# Shaping a minibinder for a nicotinate-nucleotide adenylyltransferase

The target is a probable nicotinate-nucleotide adenylyltransferase from Gammaproteobacteria.

Target sequence: MLKAIGVFGGAFAPLHNAHLRVAIEARERLDLTQVRLIPTARAPHRPDSRVSPQRRLEWLRAATRREKGLVVDDRELRRDGVSWTVDTLEELKSEFPKAALVLLMGADAFEHFHEWRNWRRILELAHVAVISRPGAEPEPSVEAAELLATRRAESAAVLHEQPAGWWLPLEMPALDISSTRIRRLLKLHRSVRGLVPDAILNMMTAADLAALTQDNDATKH

Starting minibinder, 65 residues: SGPTEEEKQKIKKVLVRLLQQAIRERSETPFRQTAEFFQRYVRKTGMDPKVAERIFAEALEIARQ

The predicted pose of the binder on its target:
């Protein structure tokens, strides 16, 4: 039986309690040795906050300090340019060659998975756990079905029996928490307690608040 | 309503490939999973059940060749 390692990428700007619940529940329910939270340097196709990568990293470490099995991994912040998930998985597989990697993603991301750079290679390196609402039936796109329609795991055990290439839904109640909502509340001078971990709130400065509430320059075109 | 002719041909090609693989493996599990995937596709897209039966039967016939 292989040990399995979760891979959870995101901007985390800021990390919020829905992110934590996903990581914790995935680790526990899929019997993962660890879940690696991997902040991105720059997300293609999405505006980023103006919060520095180093500050996001400090927040992640503070929020996960007391959660054994959650590991903050800064590898994408150490790269120049756009970070691609396939490159991160190549590095992790080299680092943990005897472990199964499990890429965590939401149902919306899974629907468009065939559009990801080298998505077929991703499936040679990792399994996919699809975070979904109770009663949802996530499914691969028609384009991805050649590799995924017959690779739906019947249980989490498959993720430890096979090195890569399988997927399964991971049902959990949706917490209606997003970084966008958090930034909006902060712009209105409203409390985000209960949405953002106290460890992060306790270290926030006026500069952090300004950085989180700056408008992104999404209109450069 | 339901999928376009182009979408029907696309899913049919995918079904042929999945069924060919299931036949090569001589395994009931991949065959069942292919049928379940297609049933979910039919529900999601609103494809006419009679059309769905024909597409699956045609894909299976092709896959056996």
């Amino acid at each position: 039986m292989l040990k399995a390692i979760g891979v959870f990428g995101g901007a985390f700007a800021p990390l919020h309690n829905a992110h934590l619940r996903v990581a914790i529940e995935a680790r526990e329910r899929l019997d993962l040795t660890q879940v690696r939270l991997i902040p991105t340097a720059r997300a293609p196709h999405r505006p980023d906050s103006r919060v520095s990568p180093q500050r996001r990293l400090e927040w992640l470490r503070a929020a996960t300090r007391r959660e054994k099995g959650l590991v903050v991994d800064d590898r994408e912040l150490r790269r120049d340019g756009v970070s691609w998930t396939v490159d991160t998985l190549e590095e992790l597989k080299s680092e943990f060659p005897k472990a199964a990697l499990v890429l965590l993603m939401g149902a919306d991301a899974f629907e468009h998975f065939h559009e990801w750079r080298n998505w077929r290679r991703i499936l040679e390196l990792a399994h996919v756990a699809v975070i979904s609402r109770p009663g949802a039936e996530p499914e691969p796109s028609v384009e991805a079905a050649e590799l995924l329609a017959t690779r739906r795991a019947e249980s989490a055990a498959v993720l430890h029996e096979q090195p890569a290439g399988w997927w399964l839904p991971l049902e959990m109640p949706a917490l209606d928490i997003s970084s966008t909502r958090i930034r909006r509340l902060l712009k209105l001078h409203r409390s985000v307690r209960g949405l953002v971990p106290d460890a992060i709130l306790n270290m926030m400065t006026a500069a952090d608040l300004a950085a989180l509430t700056q408008d992104n320059d999404a209109t450069k075109h | 309503s339901g999928p376009t002719e182009e979408e029907k041909q696309k899913i049919k090609k995918v079904l042929v490939r999945l069924l060919q693989q299931a036949i090569r493996e001589r395994s009931e599990t991949p065959f069942r999973q292919t049928a379940e995937f297609f049933q979910r596709y039919v529900r999601k897209t609103g494809m006419d059940p009679k059309v769905a039966e024909r597409i699956f039967a045609e894909a299976l016939e092709i896959a056996r060749q």

The site centres on a target helix bearing V142, E143, A145 and E146, together with its flanking loops. Binder helix 1 meets this helix through K10, I11, V14, R17 and L18. Binder helix 2 runs from target T150 and E154, past P140, to E111. Throughout, residues numbered above 100 belong to the target and the rest to the binder.

All structures and outcomes here are computed predictions, untested by experiment. Each step alters the running best, initially the starting design.

## Step 1: K10M+I11M+F37S

Problem: Say we engineer K10M+I11M+F37S into the binder. Is the prediction a gain, a loss or no real change in binding?

Solution: A large loss. K10 originally forms a salt bridge with E143, I11 touches V142, and F37 covers P140, A145 and A149. The variant cannot be placed reliably. Losing both a charge pair and a ring over nonpolar surface may explain this, though their shares are unknown.

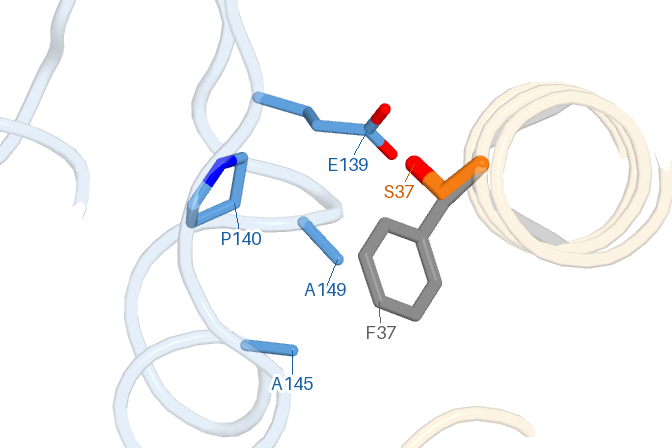
F37S overlaid on the earlier pose, with the old side chain gray, the new one orange, and target E139, P140, A145 and A149 blue. In every panel, a dashed line is a polar contact in that particular model; the discussion ignores those that don't recur across predictions.

## Step 2: R32N+Q33F+R40H

Problem: Could R32N+Q33F+R40H give the binder a tighter hold?

Solution: No, a much looser hold is predicted. In helix 2, R32 pairs with E154, Q33 hydrogen-bonds to the R152 backbone, and R40 rests against E139. No dependable arrangement emerges afterward, perhaps because asparagine lacks the charge and phenylalanine the polar group these contacts use.

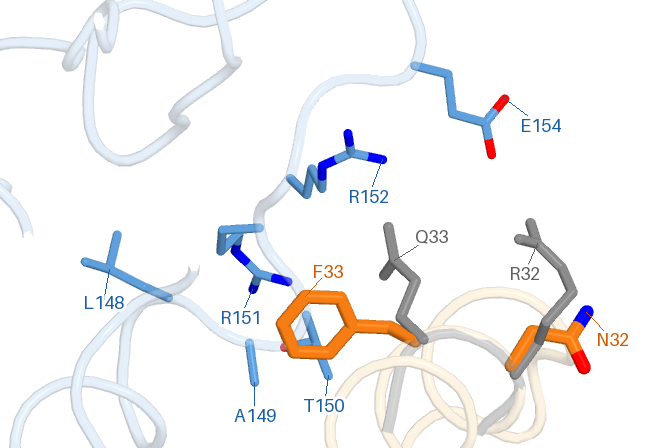
Q33F and R32N overlaid on the earlier pose, near target T150, R152 and E154.

## Step 3: L18R+R32K+R40K

Problem: If we introduce L18R+R32K+R40K, what happens to predicted binding?

Solution: It decreases sharply. L18 lies against E146 and A149, while R32 and R40 reach E154 and E139; their replacements have no trustworthy placement. Both lysines preserve charge, so suspicion falls on putting arginine beside nonpolar A149, but that change is not isolated.

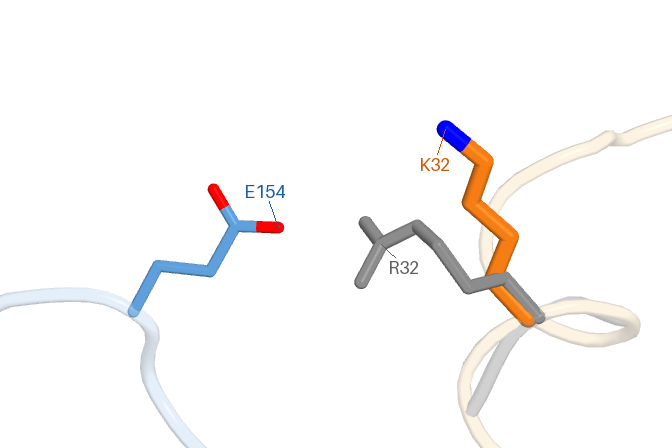
R32K overlaid on the earlier pose, with target E154.

## Step 4: V14D

Problem: Should we expect gain, loss or no change from V14D?

Solution: A large predicted loss. V14, in helix 1, sits against the methyl group of A145, and with aspartate the binder finds no convincing position. A carboxylate probably suits neither that nonpolar contact nor the nearby glutamates.

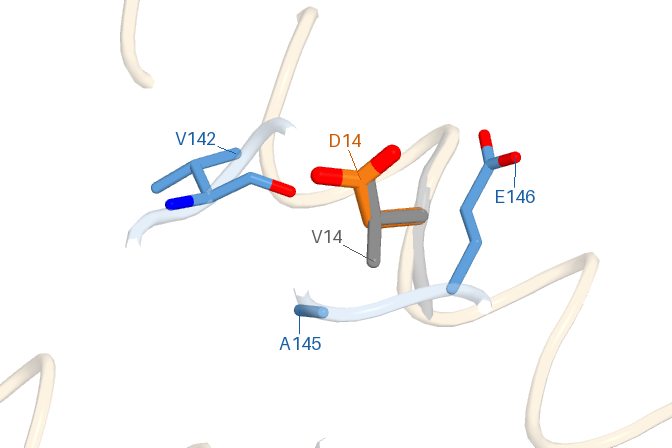
V14D overlaid on the earlier pose, near target V142, A145 and E146.

## Step 5: P30K+F37W+Y41H

Problem: Is predicted binding lower or higher after P30K+F37W+Y41H?

Solution: Higher, and all three changes enter the running best. W37 keeps the phenylalanine's contacts with P140, A145 and A149, adds E139 and V142, and hydrogen-bonds to the P140 backbone. K30 still meets T150, H41 only grazes V142 where tyrosine rested against it, and L18 gains A145. The broader indole ring and its NH donor plausibly help, although credit belongs to the set.

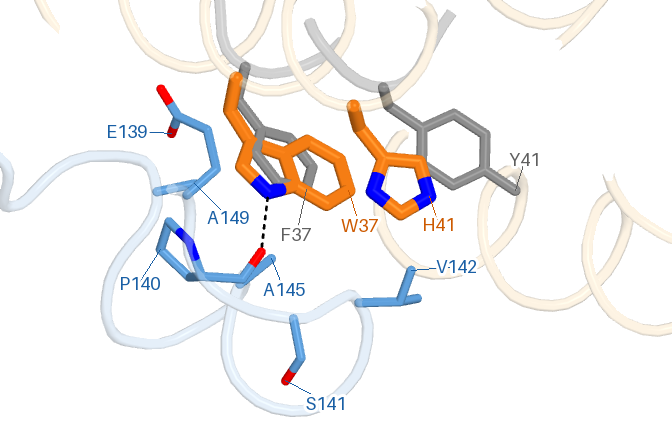
F37W and Y41H with target E139, P140, V142, A145 and A149.

## Step 6: K10L+Q33V

Problem: How should K10L+Q33V rank against the running best in predicted binding?

Solution: Far below it. L10 still touches V142 and E143 but forfeits the salt bridge, and V33 keeps T150 without the bond to R152. The R32–E154 bridge and the L18–A145 and W37–E139 contacts also disappear. Nonpolar contact alone seems a poor substitute for these polar links.

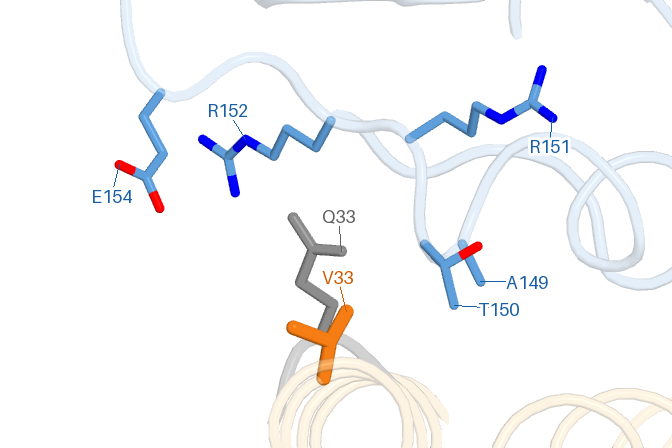
Q33V with target T150, R152 and E154.

## Step 7: H41M+R43K

Problem: Say we build in H41M+R43K. Is a gain, a loss or no real change expected?

Solution: A predicted loss. M41 skims V142 much as histidine does, but K43 drops the salt bridge that R43 makes with E137. In helix 1, V14 gains a contact while K10, R17 and L18 lose some packing. Lysine's shorter reach may be the problem.

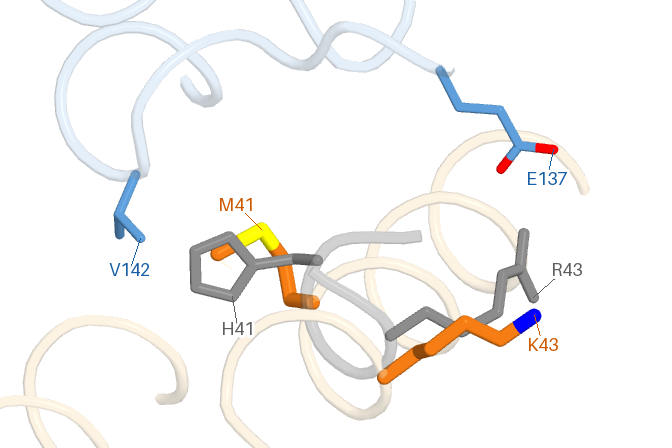
H41M and R43K with target E137 and V142.

## Step 8: K30H

Problem: Could K30H tighten the binder's hold?

Solution: No, the modelled hold is looser. Both side chains lie against T150, but with histidine, nearby Q33 loses its hydrogen bond to the R152 backbone. The cost may therefore be indirect, with the ring unsettling this end of helix 2.

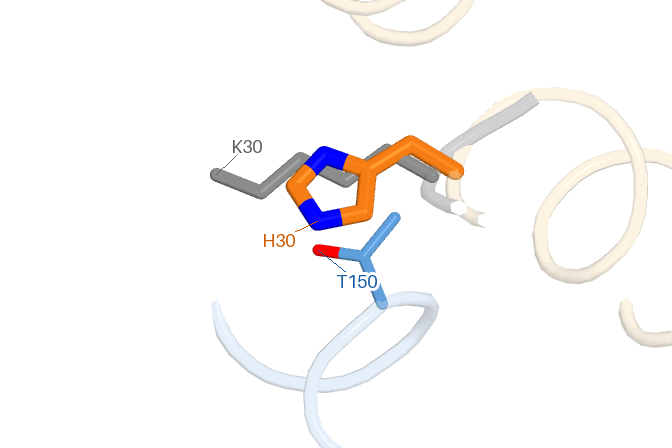
K30H with target T150.

## Step 9: R17K+K30A

Problem: Suppose we introduce R17K+K30A. What happens to predicted binding?

Solution: It stays about the same, and the running best is retained. K17 only brushes E146, giving up arginine's salt bridge, while A30 maintains contact with T150. Either that bridge and the long side chain at position 30 are dispensable, or the changes offset each other.

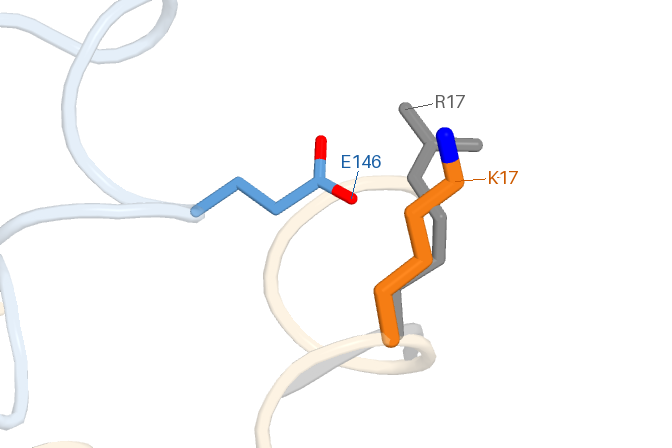
R17K with target E146.

## Step 10: V14I+Q33K

Problem: Gain, loss or no change from V14I+Q33K?

Solution: A large predicted loss. V14 rests on V142 in the running best, whereas I14 makes only glancing contact with V142, A145 and E146. The I11–V142, L18–A145 and W37–E139 contacts vanish. Since K33 preserves the T150 contact and the R152 bond, extra bulk at position 14 may be responsible, though lysine's charge near target R151 and R152 could also hurt.

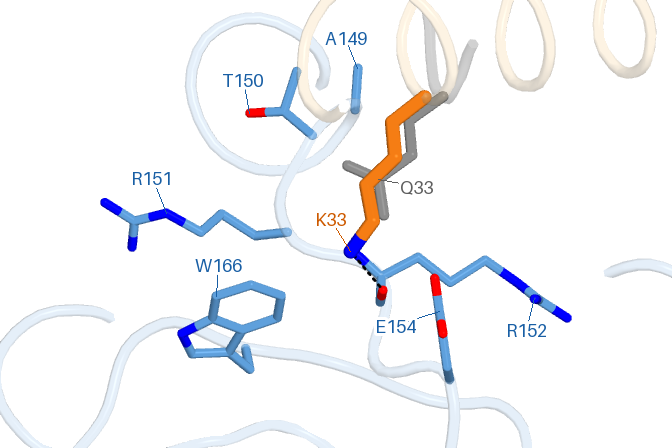
Q33K with target T150, R151, R152, E154 and W166.

## Step 11: K10R+L18Y

Problem: Is computed binding lower or higher after K10R+L18Y?

Solution: Much lower. Beforehand, K10 pairs with E143 and L18 fits against A145 and E146; afterward, the binder's position is uncertain. Arginine retains the charge, so tyrosine crowding the target helix is a reasonable but unproven explanation.

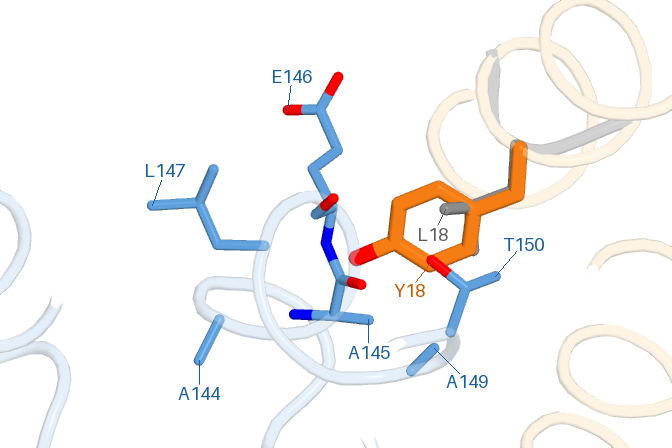
L18Y overlaid on the earlier pose, near target A145, E146 and A149.

## Step 12: R17V+Q33G+R43K

Problem: Where should R17V+Q33G+R43K rank against the running best?

Solution: Far below it in predicted binding. The original residues supply salt bridges to E146 and E137 and the bond to R152, and the variant yields no reliable complex. Weakening several polar links together is probably costly, and glycine may also destabilize helix 2.

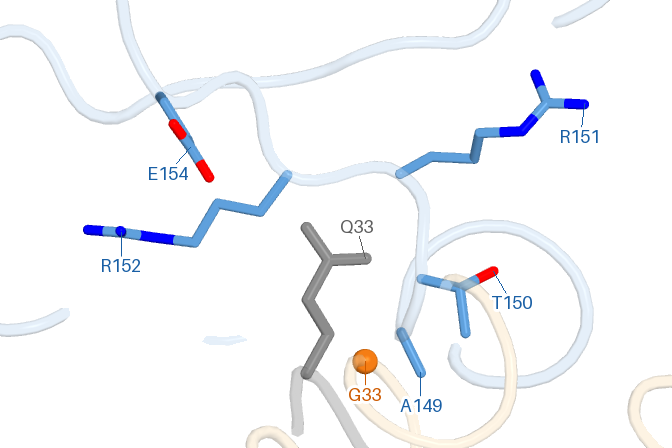
Q33G with target T150, R152 and E154.

## Step 13: R17Y+T34M

Problem: Say we make R17Y+T34M. Does binding show a gain, a loss or no real change?

Solution: A large loss is predicted. R17 pairs with E146 and T34 lightly touches T150, but the variant's contacts cannot be assigned. Step 9 tolerates losing the same bridge, which suggests that the shape of tyrosine or the length of methionine matters more.

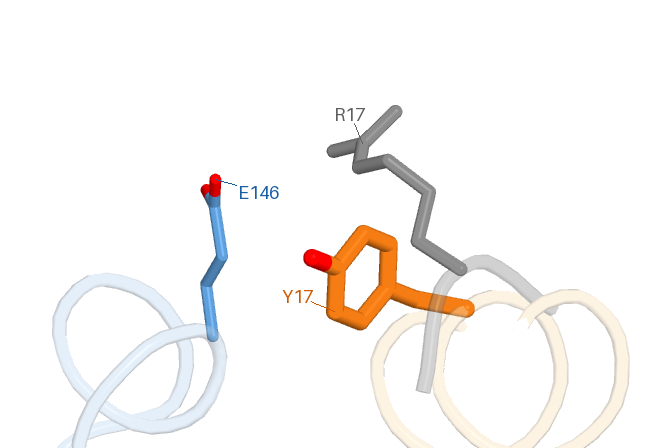
R17Y with target E146.

## Step 14: R32M+Q33I+W37R

Problem: Could R32M+Q33I+W37R give a tighter hold on the target?

Solution: No, the expected hold is far looser. The changes remove the side chains that bond to E154, R152 and P140, and no credible placement remains. Arginine is probably a poor cover for the largely nonpolar patch beneath W37, though any of the three could contribute.

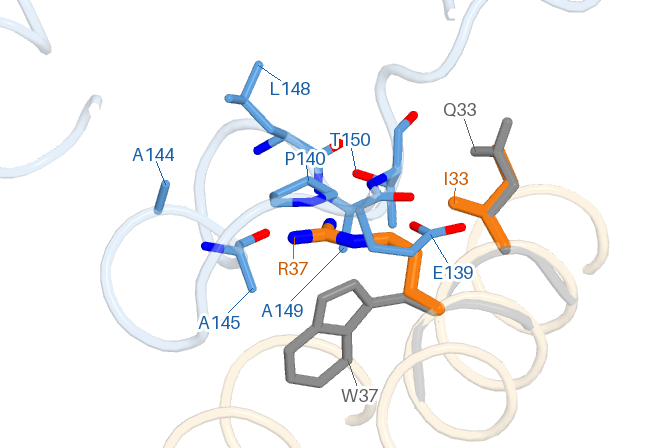
W37R and Q33I overlaid on the earlier pose, near target P140, A145, A149 and T150.

## Step 15: K30I+R40Q

Problem: If we introduce K30I+R40Q, how does modelled binding respond?

Solution: It decreases greatly. I30 scarcely reaches T150, and Q40 only skirts E137 and E139, which R40 lies against. H41 gains hydrogen bonding to E139, but the Q33–R152 bond and the L18–A145 and W37–E139 contacts go. Lost packing apparently outweighs any relief from removing R40's positive charge beside target R152.

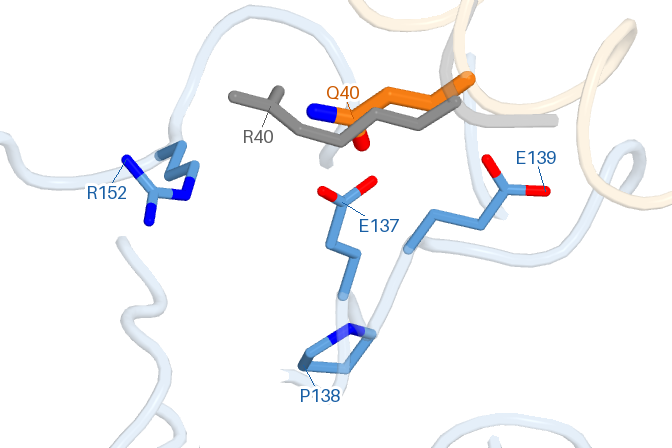
R40Q with target E137, P138, E139 and R152.

## Step 16: I11V

Problem: Is gain, loss or no change expected from I11V?

Solution: A predicted gain, so V11 joins the running best. Both residues touch V142 from helix 1, and the contacts do not explain the difference. The smaller branched side chain may simply fit more comfortably.

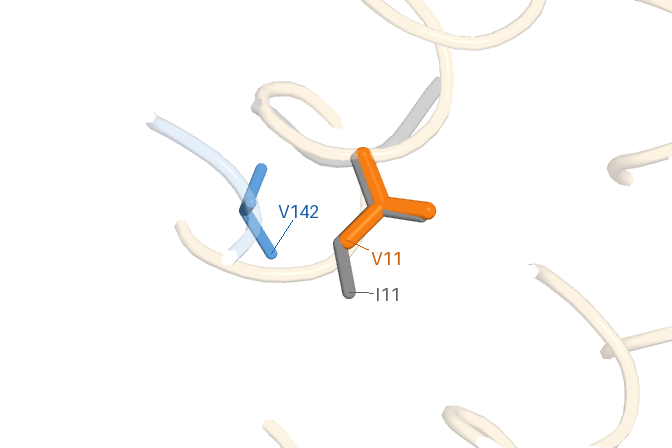
I11V with target V142.

## Step 17: K8I+R40W

Problem: Is predicted binding lower or higher after K8I+R40W?

Solution: Higher, and both changes are carried forward. Position 8, in helix 1, has no lasting target contact before or after. R40 lies against E137 and E139, near the like charge of R152, whereas W40 rests on E139 and P140. Tryptophan may relieve repulsion while supplying packing that glutamine lacks in step 15, but K8I could also contribute.

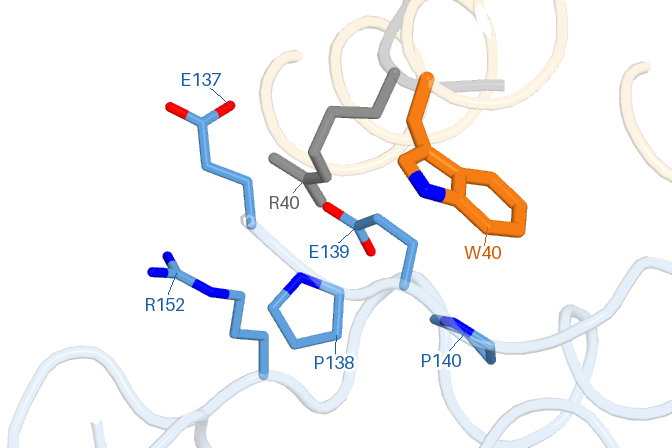
R40W with target E137, E139, P140 and R152.

## Step 18: L18Y+K44Q

Problem: How should L18Y+K44Q rank against the running best in computed binding?

Solution: Far below it. L18 nestles against E146 and A149, and K44 forms a salt bridge with E111. The variant has no well-defined position. As in step 11, tyrosine may be too bulky, although here the lost charge offers another explanation.

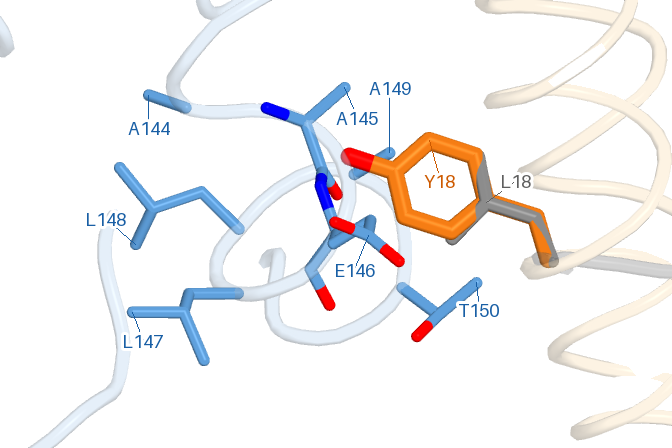
L18Y overlaid on the earlier pose, beside target A145, E146, A149 and T150.

## The overall best design

The best design comes from step 17. It carries K8I+I11V+P30K+F37W+R40W+Y41H and ranks far above the start, with a confidently predicted interface.

Final sequence: SGPTEEEIQKVKKVLVRLLQQAIRERSETKFRQTAEWFQWHVRKTGMDPKVAERIFAEALEIARQ

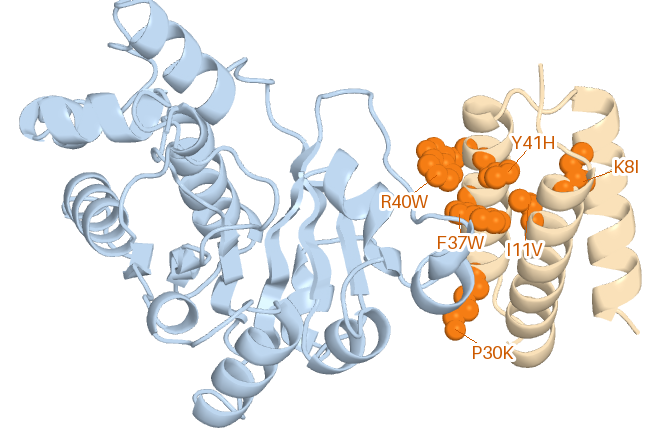
The final complex, with the target pale blue, the binder pale orange and side chains that differ from the start as orange spheres.

## What this target wants from a binder

Along the target helix, the predictions favor modestly sized aliphatic side chains: valine at binder positions 11 and 14, and leucine at 18. On helix 2, they favor tryptophan at 37, covering P140, V142, A145 and A149, and another at 40, against E139 and P140. Each tryptophan arrives with other changes, so its individual benefit is inferred.

Around this core, the favored design matches target glutamates with positive side chains: K10 with E143, R17 with E146, R32 with E154, R43 with E137 and K44 with E111. Position 17 appears to tolerate lysine, at least alongside K30A. Q33 supplies a neutral amide that bonds to the R152 backbone and, in the final design, to E154. Every variant replacing it fares far worse, though none replaces it alone.

The predictions argue most directly against aspartate at 14 and histidine at 30. Combined changes also suggest avoiding extra bulk at 14, tyrosine or arginine at 18, serine or arginine at 37, lysine at 43, and the removal of several polar links at once.